# A nanobody against an OsmC-like protein

The target is an OsmC-like protein from Pasteurellaceae, possibly one domain of it, and the binder is a 122-residue nanobody.

Target sequence: MYNVPESECFTAKYRAVLRGEEIKLFTPNDSISLYSQVNFDNQSLQKSAVDYFAVSILGGILSSVKAHFAQQRADIVEMEGKIWLNLANPLTLLGVRGYSEQPVINDGKIKIFISSDLTDETFTQLTQNALRYCFIYNTITKAFPLNIEFEQVL

Starting nanobody: QVQLQESGGGLVQAGGSLRLSCAASGNTKSIQTMGWYRQAPGKEREFVASILKLGGANYADSVKGRFTISRDNAKNTVYLQMNSLKPEDTAVYYCAVSKGYVIRGAEFYDYWGQGTQVTVSS

Modelled complex:
């Protein structure tokens, strides 16, 4: 449960605990775990910080689309999104000789498929407005370029 | 395919104004973002401004307050009104379009014009 203050700002608080190899991240009523900053082993079942970062960006945008379509009484039968992040200088984390530049995310791409029955004009209006009011989108685009494509499917 | 043709470049004295236009033709229905980039000799191409299909403009810090981007969707044309021009604005200006929602990141623009020269004399 959170309070909605009278001020124009809201502070969300979280904590995390490292124990052994596990970093446990506490949300208000639950926890999730991660084990590394990044994981390049595509067979690993362990989650990394980059994994949560990527899926939270995608999920934040999907959540904003869902909310805005509902507010405008536009039905979504199904929605699917995919995200790609370009990671630069990953070898610096591995200590490879000759690699000293800071690891960074260069850019990202998102593709979102929305099953709905709208005119092209209405679809554009709803998707553009959904991005306008999205916390995560408005924040992340200040840090690196993000290309988002929407496609209406029937 | 989309073809882009810039116009409106030229020579102008510092403090002056120019208006650039870029007309898109071909398969223009998919265009969401239209934008302007510029490249001065010996420098990398840099973002100037972009505008989404239903409005929502973004500007590079160096041109904010002096340049205004607008678009006419019926004509598939984007405009750049450049006021209070400085010699530092001298460059080839390129029109670019994307099917996605893009603020910056030249790699996300799918089609590019040939460019129009803007020269600002001191």
């Amino acid at each position: 449960m959170y309070n909605v203050p009278e001020s124009e700002c809201f502070t969300a608080k979280y904590r995390a605990v490292l124990r052994g190899e596990e970093i446990k991240l506490f949300t208000p009523n639950d926890s999730i775990s991660l084990y590394s900053q990044v994981n390049f082993d595509n067979q690993s079942l362990q989650k990394s910080a980059v994994d949560y970062f990527a899926v939270s960006i995608l999920g934040g945008i999907l959540s904003s689309v869902k909310a805005h379509f509902a507010q405008q009484r536009a039905d979504i039968v199904e929605m699917e999104g995919k995200i790609w992040l370009n990671l630069a200088n990953p070898l610096t984390l591995l200590g490879v000789r000759g690699y000293s530049e800071q690891p960074v995310i260069n850019d990202g791409k998102i593709k979102i498929f929305i099953s709905s029955d709208l005119t092209d004009e209405t679809f554009t209006q709803l998707t553009q407005n959904a991005l306008r009011y999205c916390f995560i989108y408005n924040t992340i685009t200040k840090a690196f370029p993000l290309n988002i494509e929407f496609e209406q499917v029937l | 395919q989309v073809q882009l043709q810039e116009s409106g470049g030229g020579l102008v004295q510092a403090g002056g104004s120019l208006r650039l236009s870029c007309a898109a033709s071909g398969n223009t229905k998919s265009i969401q973002t239209m934008g302007w980039y510029r490249q001065a000799p010996g420098k990398e191409r840099e973002f100037v401004a972009s505008i989404l299909k239903l409005g929502g403009a973004n500007y590079a810090d160096s041109v904010k307050g002096r340049f205004t981007i607008s678009r006419d969707n019926a004509k598939n044309t984007v405009y750049l009104q450049m006021n209070s021009l400085k010699p530092e604005d001298t460059a080839v200006y390129y029109c670019a379009v994307s099917k996605g929602y893009v603020i910056r990141g030249a790699e996300f623009y799918d089609y590019w014009g040939q460019g129009t020269q803007v020269t600002v004399s001191s």

The site spans a helix carrying T124, Q128 and L131, the stretch from T141 to P145, and the strand from L146 to F150, with D107 on another strand. The binder's CDR2 loop meets the helix, while CDR3 reaches across both helix and strands. Numbering is sequential along each chain, with no antibody scheme.

All structures and outcomes here are computed, not measured. Each step changes the running best and is compared with it.

## CDR3 and the target's strands

With F108L, the binder's predicted affinity rises. Like phenylalanine, leucine rests against the target's D107, P145 and N147, but it adds contact with L146 and a backbone hydrogen bond to N147. Binder S98 also gains a hydrogen bond to N147. The smaller side chain probably lets CDR3 settle closer to the strand. F108L is carried forward.

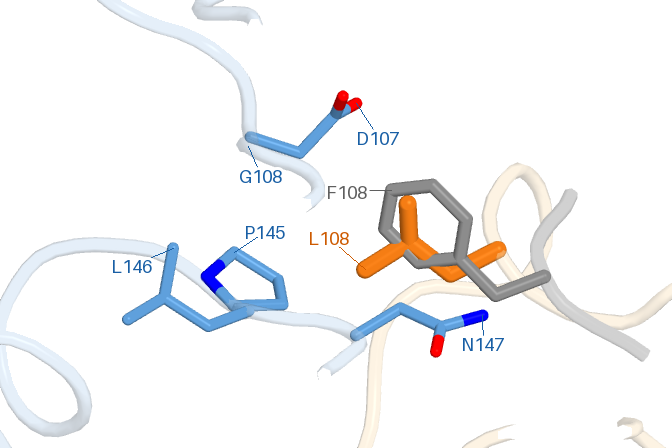
F108L beside target D107, P145, L146 and N147, with the old side chain gray, the new one orange and the target's residues blue. Each close-up shows one of several predicted models, with close polar atoms joined by dashes; the discussion ignores those that don't recur across predictions.

The modelled grip of the L52W+E107K variant loosens sharply. Binder L52 had touched target Q128, and binder E107 had sat near the like charge of target D107. The variant has no reliable placement, so neither change can be blamed individually.

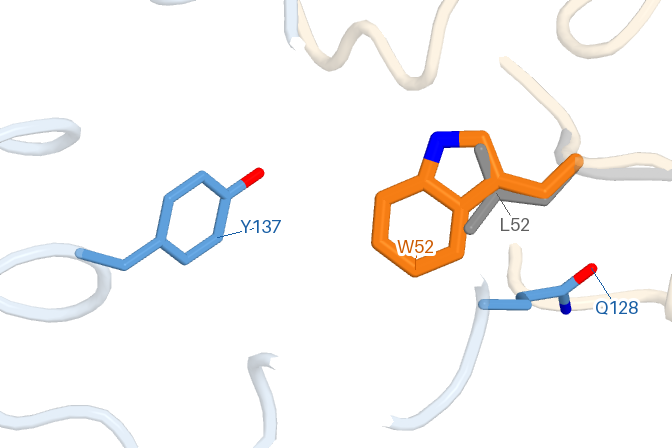
L52W near target Q128 and Y137, with the variant laid onto the earlier pose.

Bearing G105T, the binder is predicted to bind far less strongly. The glycine only grazes target P145, and the variant finds no convincing position. The loop may need glycine's small size or backbone freedom here.

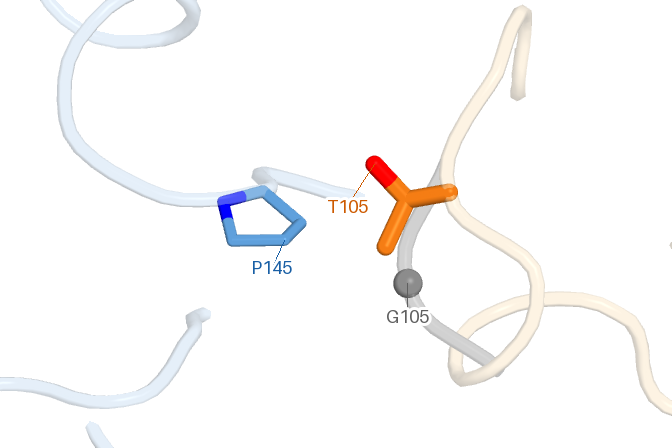
G105T beside target P145.

The predicted interface for S98K+R104Y is much worse than that of the running best. Serine had hydrogen-bonded to target N147, while arginine had bonded to the backbone of T141 and lain against P145. Losing either could matter, but no dependable model emerges to tell us which.

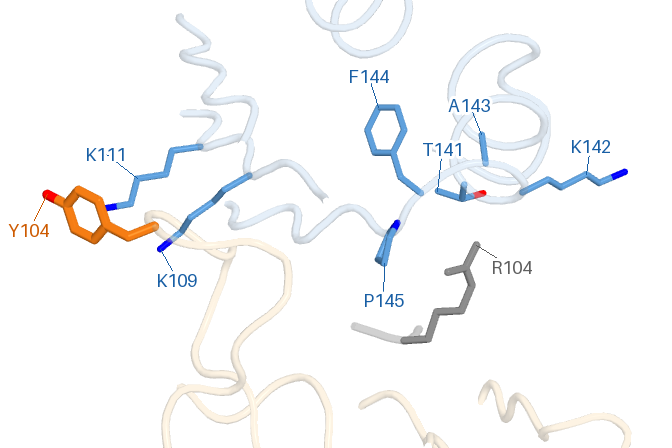
R104Y near target T141 through P145, with the variant laid onto the earlier pose.

With E107K alone, predicted affinity stays about where it was. The binder sheds a negative charge near target D107, but the lysine hardly reaches that aspartate. Relieving this apparent repulsion is not enough, and the change is not kept.

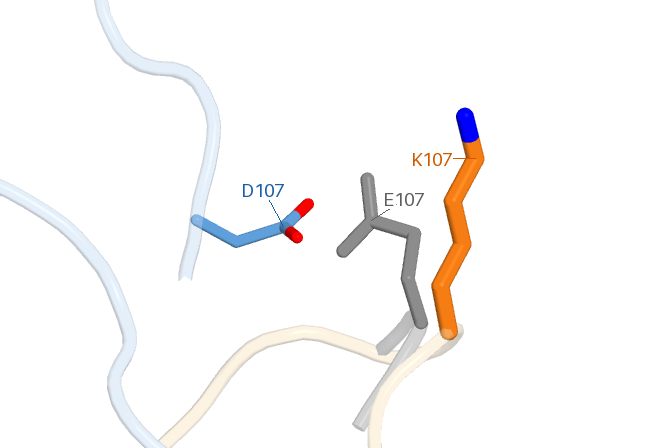
E107K beside target D107.

## Between helix and strand

The computed grip of the Y101Q+L108T variant loosens greatly, leaving no trustworthy arrangement. Binder Y101 had bridged the site, hydrogen-bonding to target T127, contacting Q128 and F150, and pairing its backbone with I148. Binder L108 had lain along P145 to N147. Both replacements offer less nonpolar surface, a plausible cost, though their effects cannot be separated.

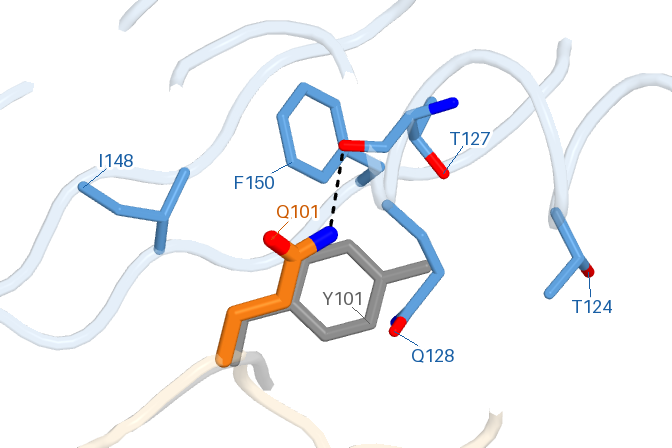
Y101Q among target T124, T127, Q128, I148 and F150.

Bearing A57P+E107K, the binder is predicted to bind more strongly. Binder position 57, in CDR2, makes no lasting target contact before or after, and the new lysine makes none either. Since E107K alone was neutral, the gain seems to need the proline, alone or in combination. Proline might stiffen CDR2, but the contacts do not explain the result. Both changes are carried forward.

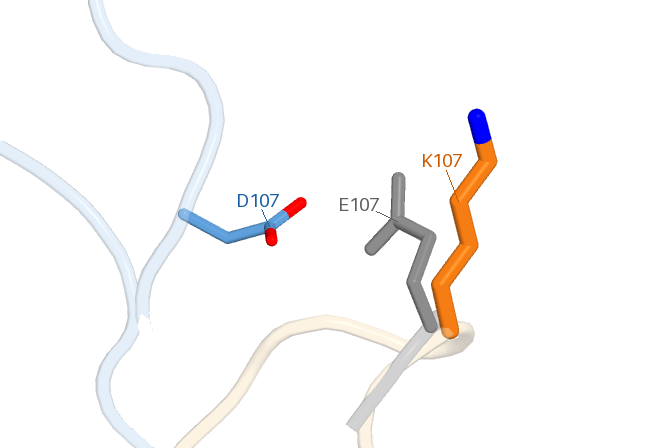
E107K, from the A57P+E107K variant, near target D107.

For Y101K, the predicted interface is far poorer than the running best's, with no secure fit. The tyrosine had lain against target Q128, L131 and F150 and hydrogen-bonded to T127 and the helix backbone. A flexible, charged lysine probably cannot replace a flat ring with a hydroxyl in this partly nonpolar spot.

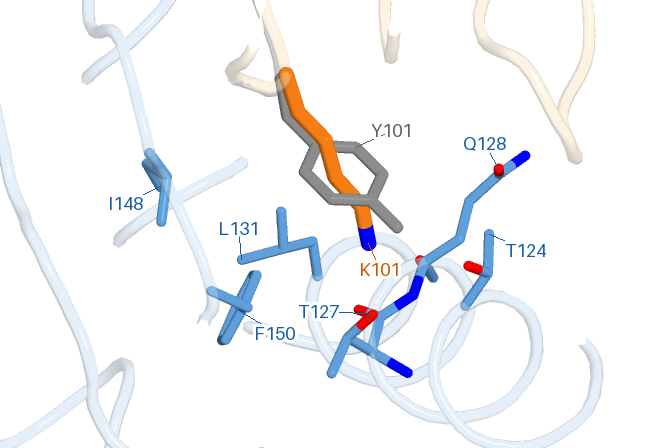
Y101K among target T127, Q128, L131 and F150, with the variant laid onto the earlier pose.

With V102P, predicted affinity falls steeply, and the binder's position becomes uncertain. The valine had rested on target N147. Proline restricts the backbone and lacks an amide hydrogen, so it may disturb the neighboring pairing of binder Y101 with target I148.

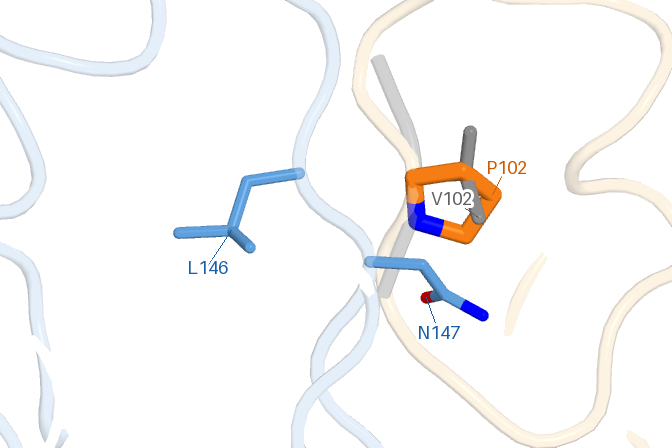
V102P beside target L146 and N147.

The modelled grip of the G105Y variant is much looser. Glycine's light touch on target P145 gives way to no settled complex. Threonine and tyrosine both fare badly here, suggesting that this position serves the loop's shape or has little room.

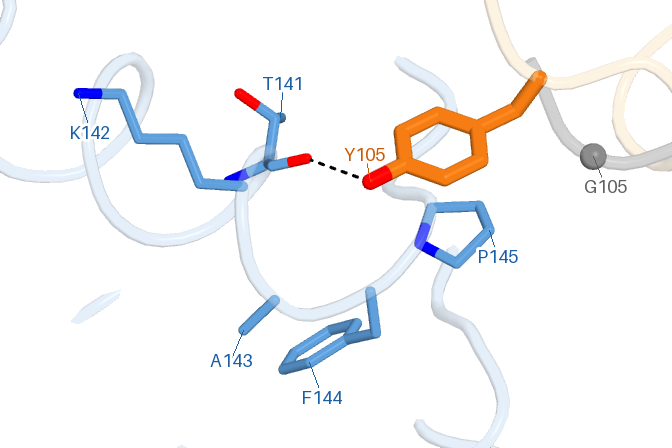
G105Y near target T141 through P145.

## CDR2 and the target's helix

Bearing L52R, the binder is expected to bind far more weakly. Leucine had contacted target Q128, whereas the arginine variant cannot be placed with confidence. A positive charge may be unwelcome so near the target's nonpolar L131.

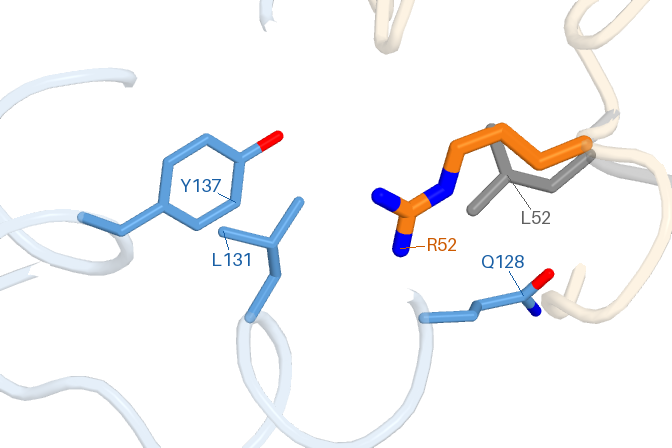
L52R near target Q128, L131 and Y137, with the variant laid onto the earlier pose.

The predicted interface for L52W is better than that of the running best. Tryptophan keeps the contact with target Q128 and extends to L131 and Y137, apparently covering enough nonpolar surface to outweigh a lost backbone hydrogen bond from binder G55 to Q128. L52W is carried forward.

Notice that L52W+E107K fared badly earlier, yet both changes are now present. The only difference is A57P, so the tryptophan's benefit may depend on that proline.

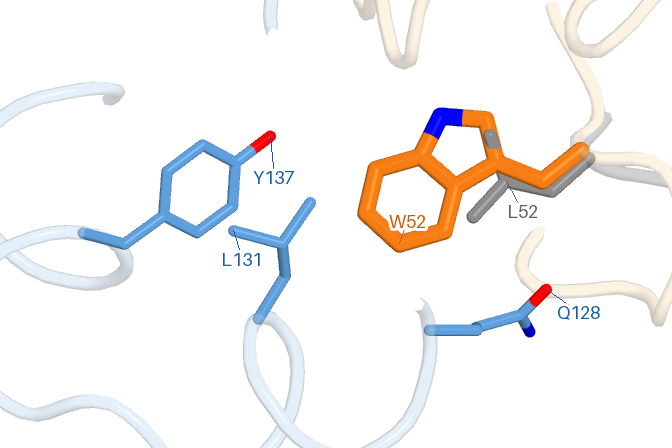
L52W against target Q128, L131 and Y137.

With L54G, predicted affinity drops sharply. Leucine had covered target T124 and Q125 and made a backbone hydrogen bond to Q128, while glycine merely brushes Q128. Binder R104 also loses contact with target P145, and binder L108 with target K109, suggesting that this leucine helps seat the whole nanobody.

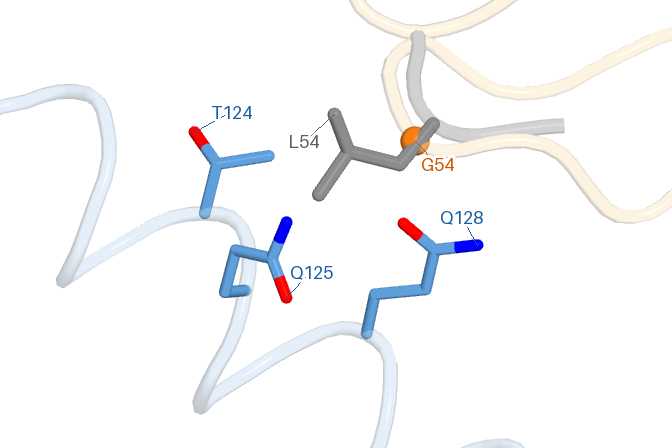
L54G beside target T124, Q125 and Q128.

## CDR3 along the strand edge

The computed grip of the Y101M+K107N variant loosens markedly. Methionine keeps the tyrosine's packing and its backbone pairing with target I148, but loses the hydrogen bonds to T124, T127 and Q128. Binder K107, which by now forms a salt bridge with target D107, becomes an asparagine that hydrogen-bonds to it instead. Binder S98 and L108 also lose their bonds to N147, though binder L54 gains contact with Q128. The polar losses probably matter, but neither change is isolated.

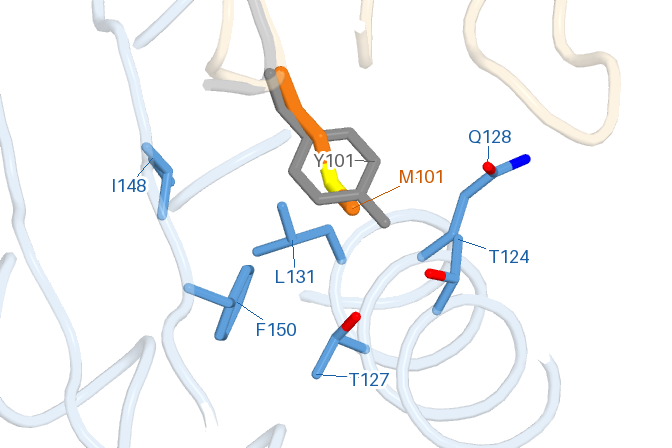
Y101M among target T124, T127, Q128, L131, I148 and F150.

Bearing G100P, the binder is predicted to bind much less strongly, and no clear complex results. The glycine skims target N147, I148 and E149, just before Y101 pairs with that strand. Proline may forbid the backbone shape this close approach needs.

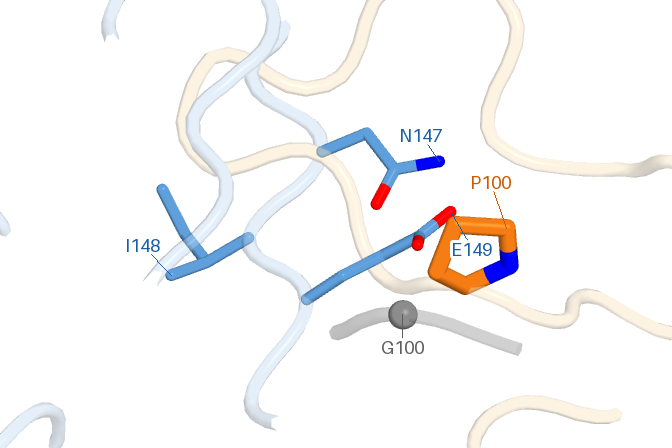
G100P near target N147, I148 and E149, with the variant laid onto the earlier pose.

For G100S+V102I, the predicted interface is far worse than the running best's, and its geometry is unresolved. The glycine had skirted the target strand and the valine had touched N147. These modest enlargements flank binder Y101 and may crowd its backbone pairing, though either could be responsible.

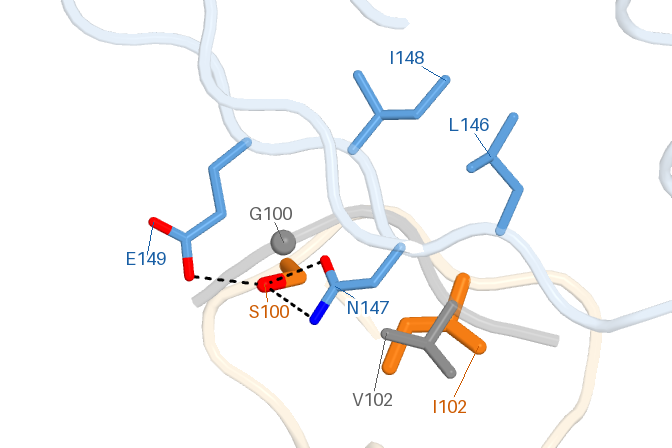
G100S and V102I along target L146 through E149.

With S98Y, predicted affinity falls a long way, and the variant has no credible docked position. Serine's short side chain had hydrogen-bonded to target N147. Tyrosine also has a hydroxyl, but holds it much farther out on a ring that probably does not fit.

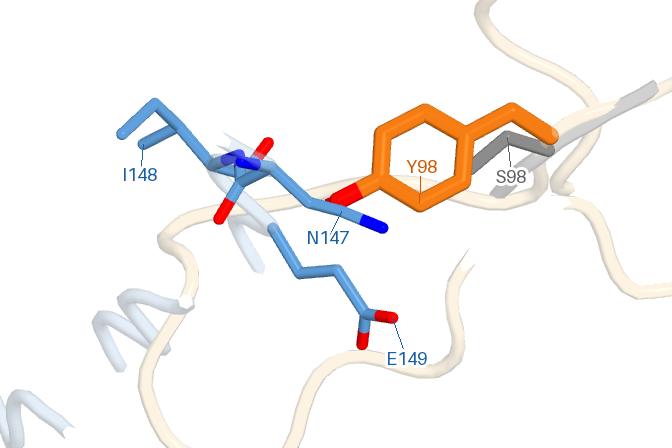
S98Y near target N147, I148 and E149, with the variant laid onto the earlier pose.

## What the target asks of a binder

The best design carries L52W+A57P+E107K+F108L. It is predicted to bind far better than the start, with moderate confidence in the modelled interface.

Final nanobody: QVQLQESGGGLVQAGGSLRLSCAASGNTKSIQTMGWYRQAPGKEREFVASIWKLGGPNYADSVKGRFTISRDNAKNTVYLQMNSLKPEDTAVYYCAVSKGYVIRGAKLYDYWGQGTQVTVSS

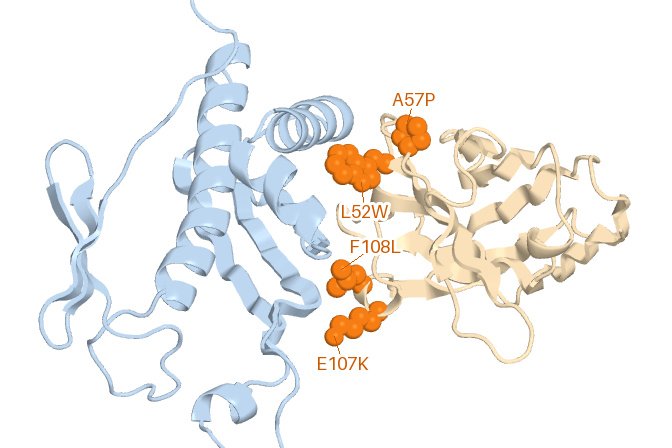
The whole final complex, with the target pale blue, the binder pale orange and side chains that differ from the start as orange spheres.

At the target's helix, the predictions favor tryptophan at binder position 52, covering Q128, L131 and Y137, in the company of proline at 57. They favor leucine at 54 against T124 and Q125. Between helix and strand they favor tyrosine at 101, which combines packing, side-chain hydrogen bonds and backbone pairing with target I148.

Along the strand, they favor a small hydrogen-bonding serine at binder 98, valine at 102 and leucine over phenylalanine at 108, all meeting target N147. Binder R104 bonds to the backbone of target T141, and binder K107 pairs with target D107, though neither has a benefit shown in isolation.

The predictions argue against replacing the binder's glycines at 100 and 105, putting proline at 100 or 102, adding bulk at 98, removing the side chain at 54, or placing a positive charge at 52 or 101.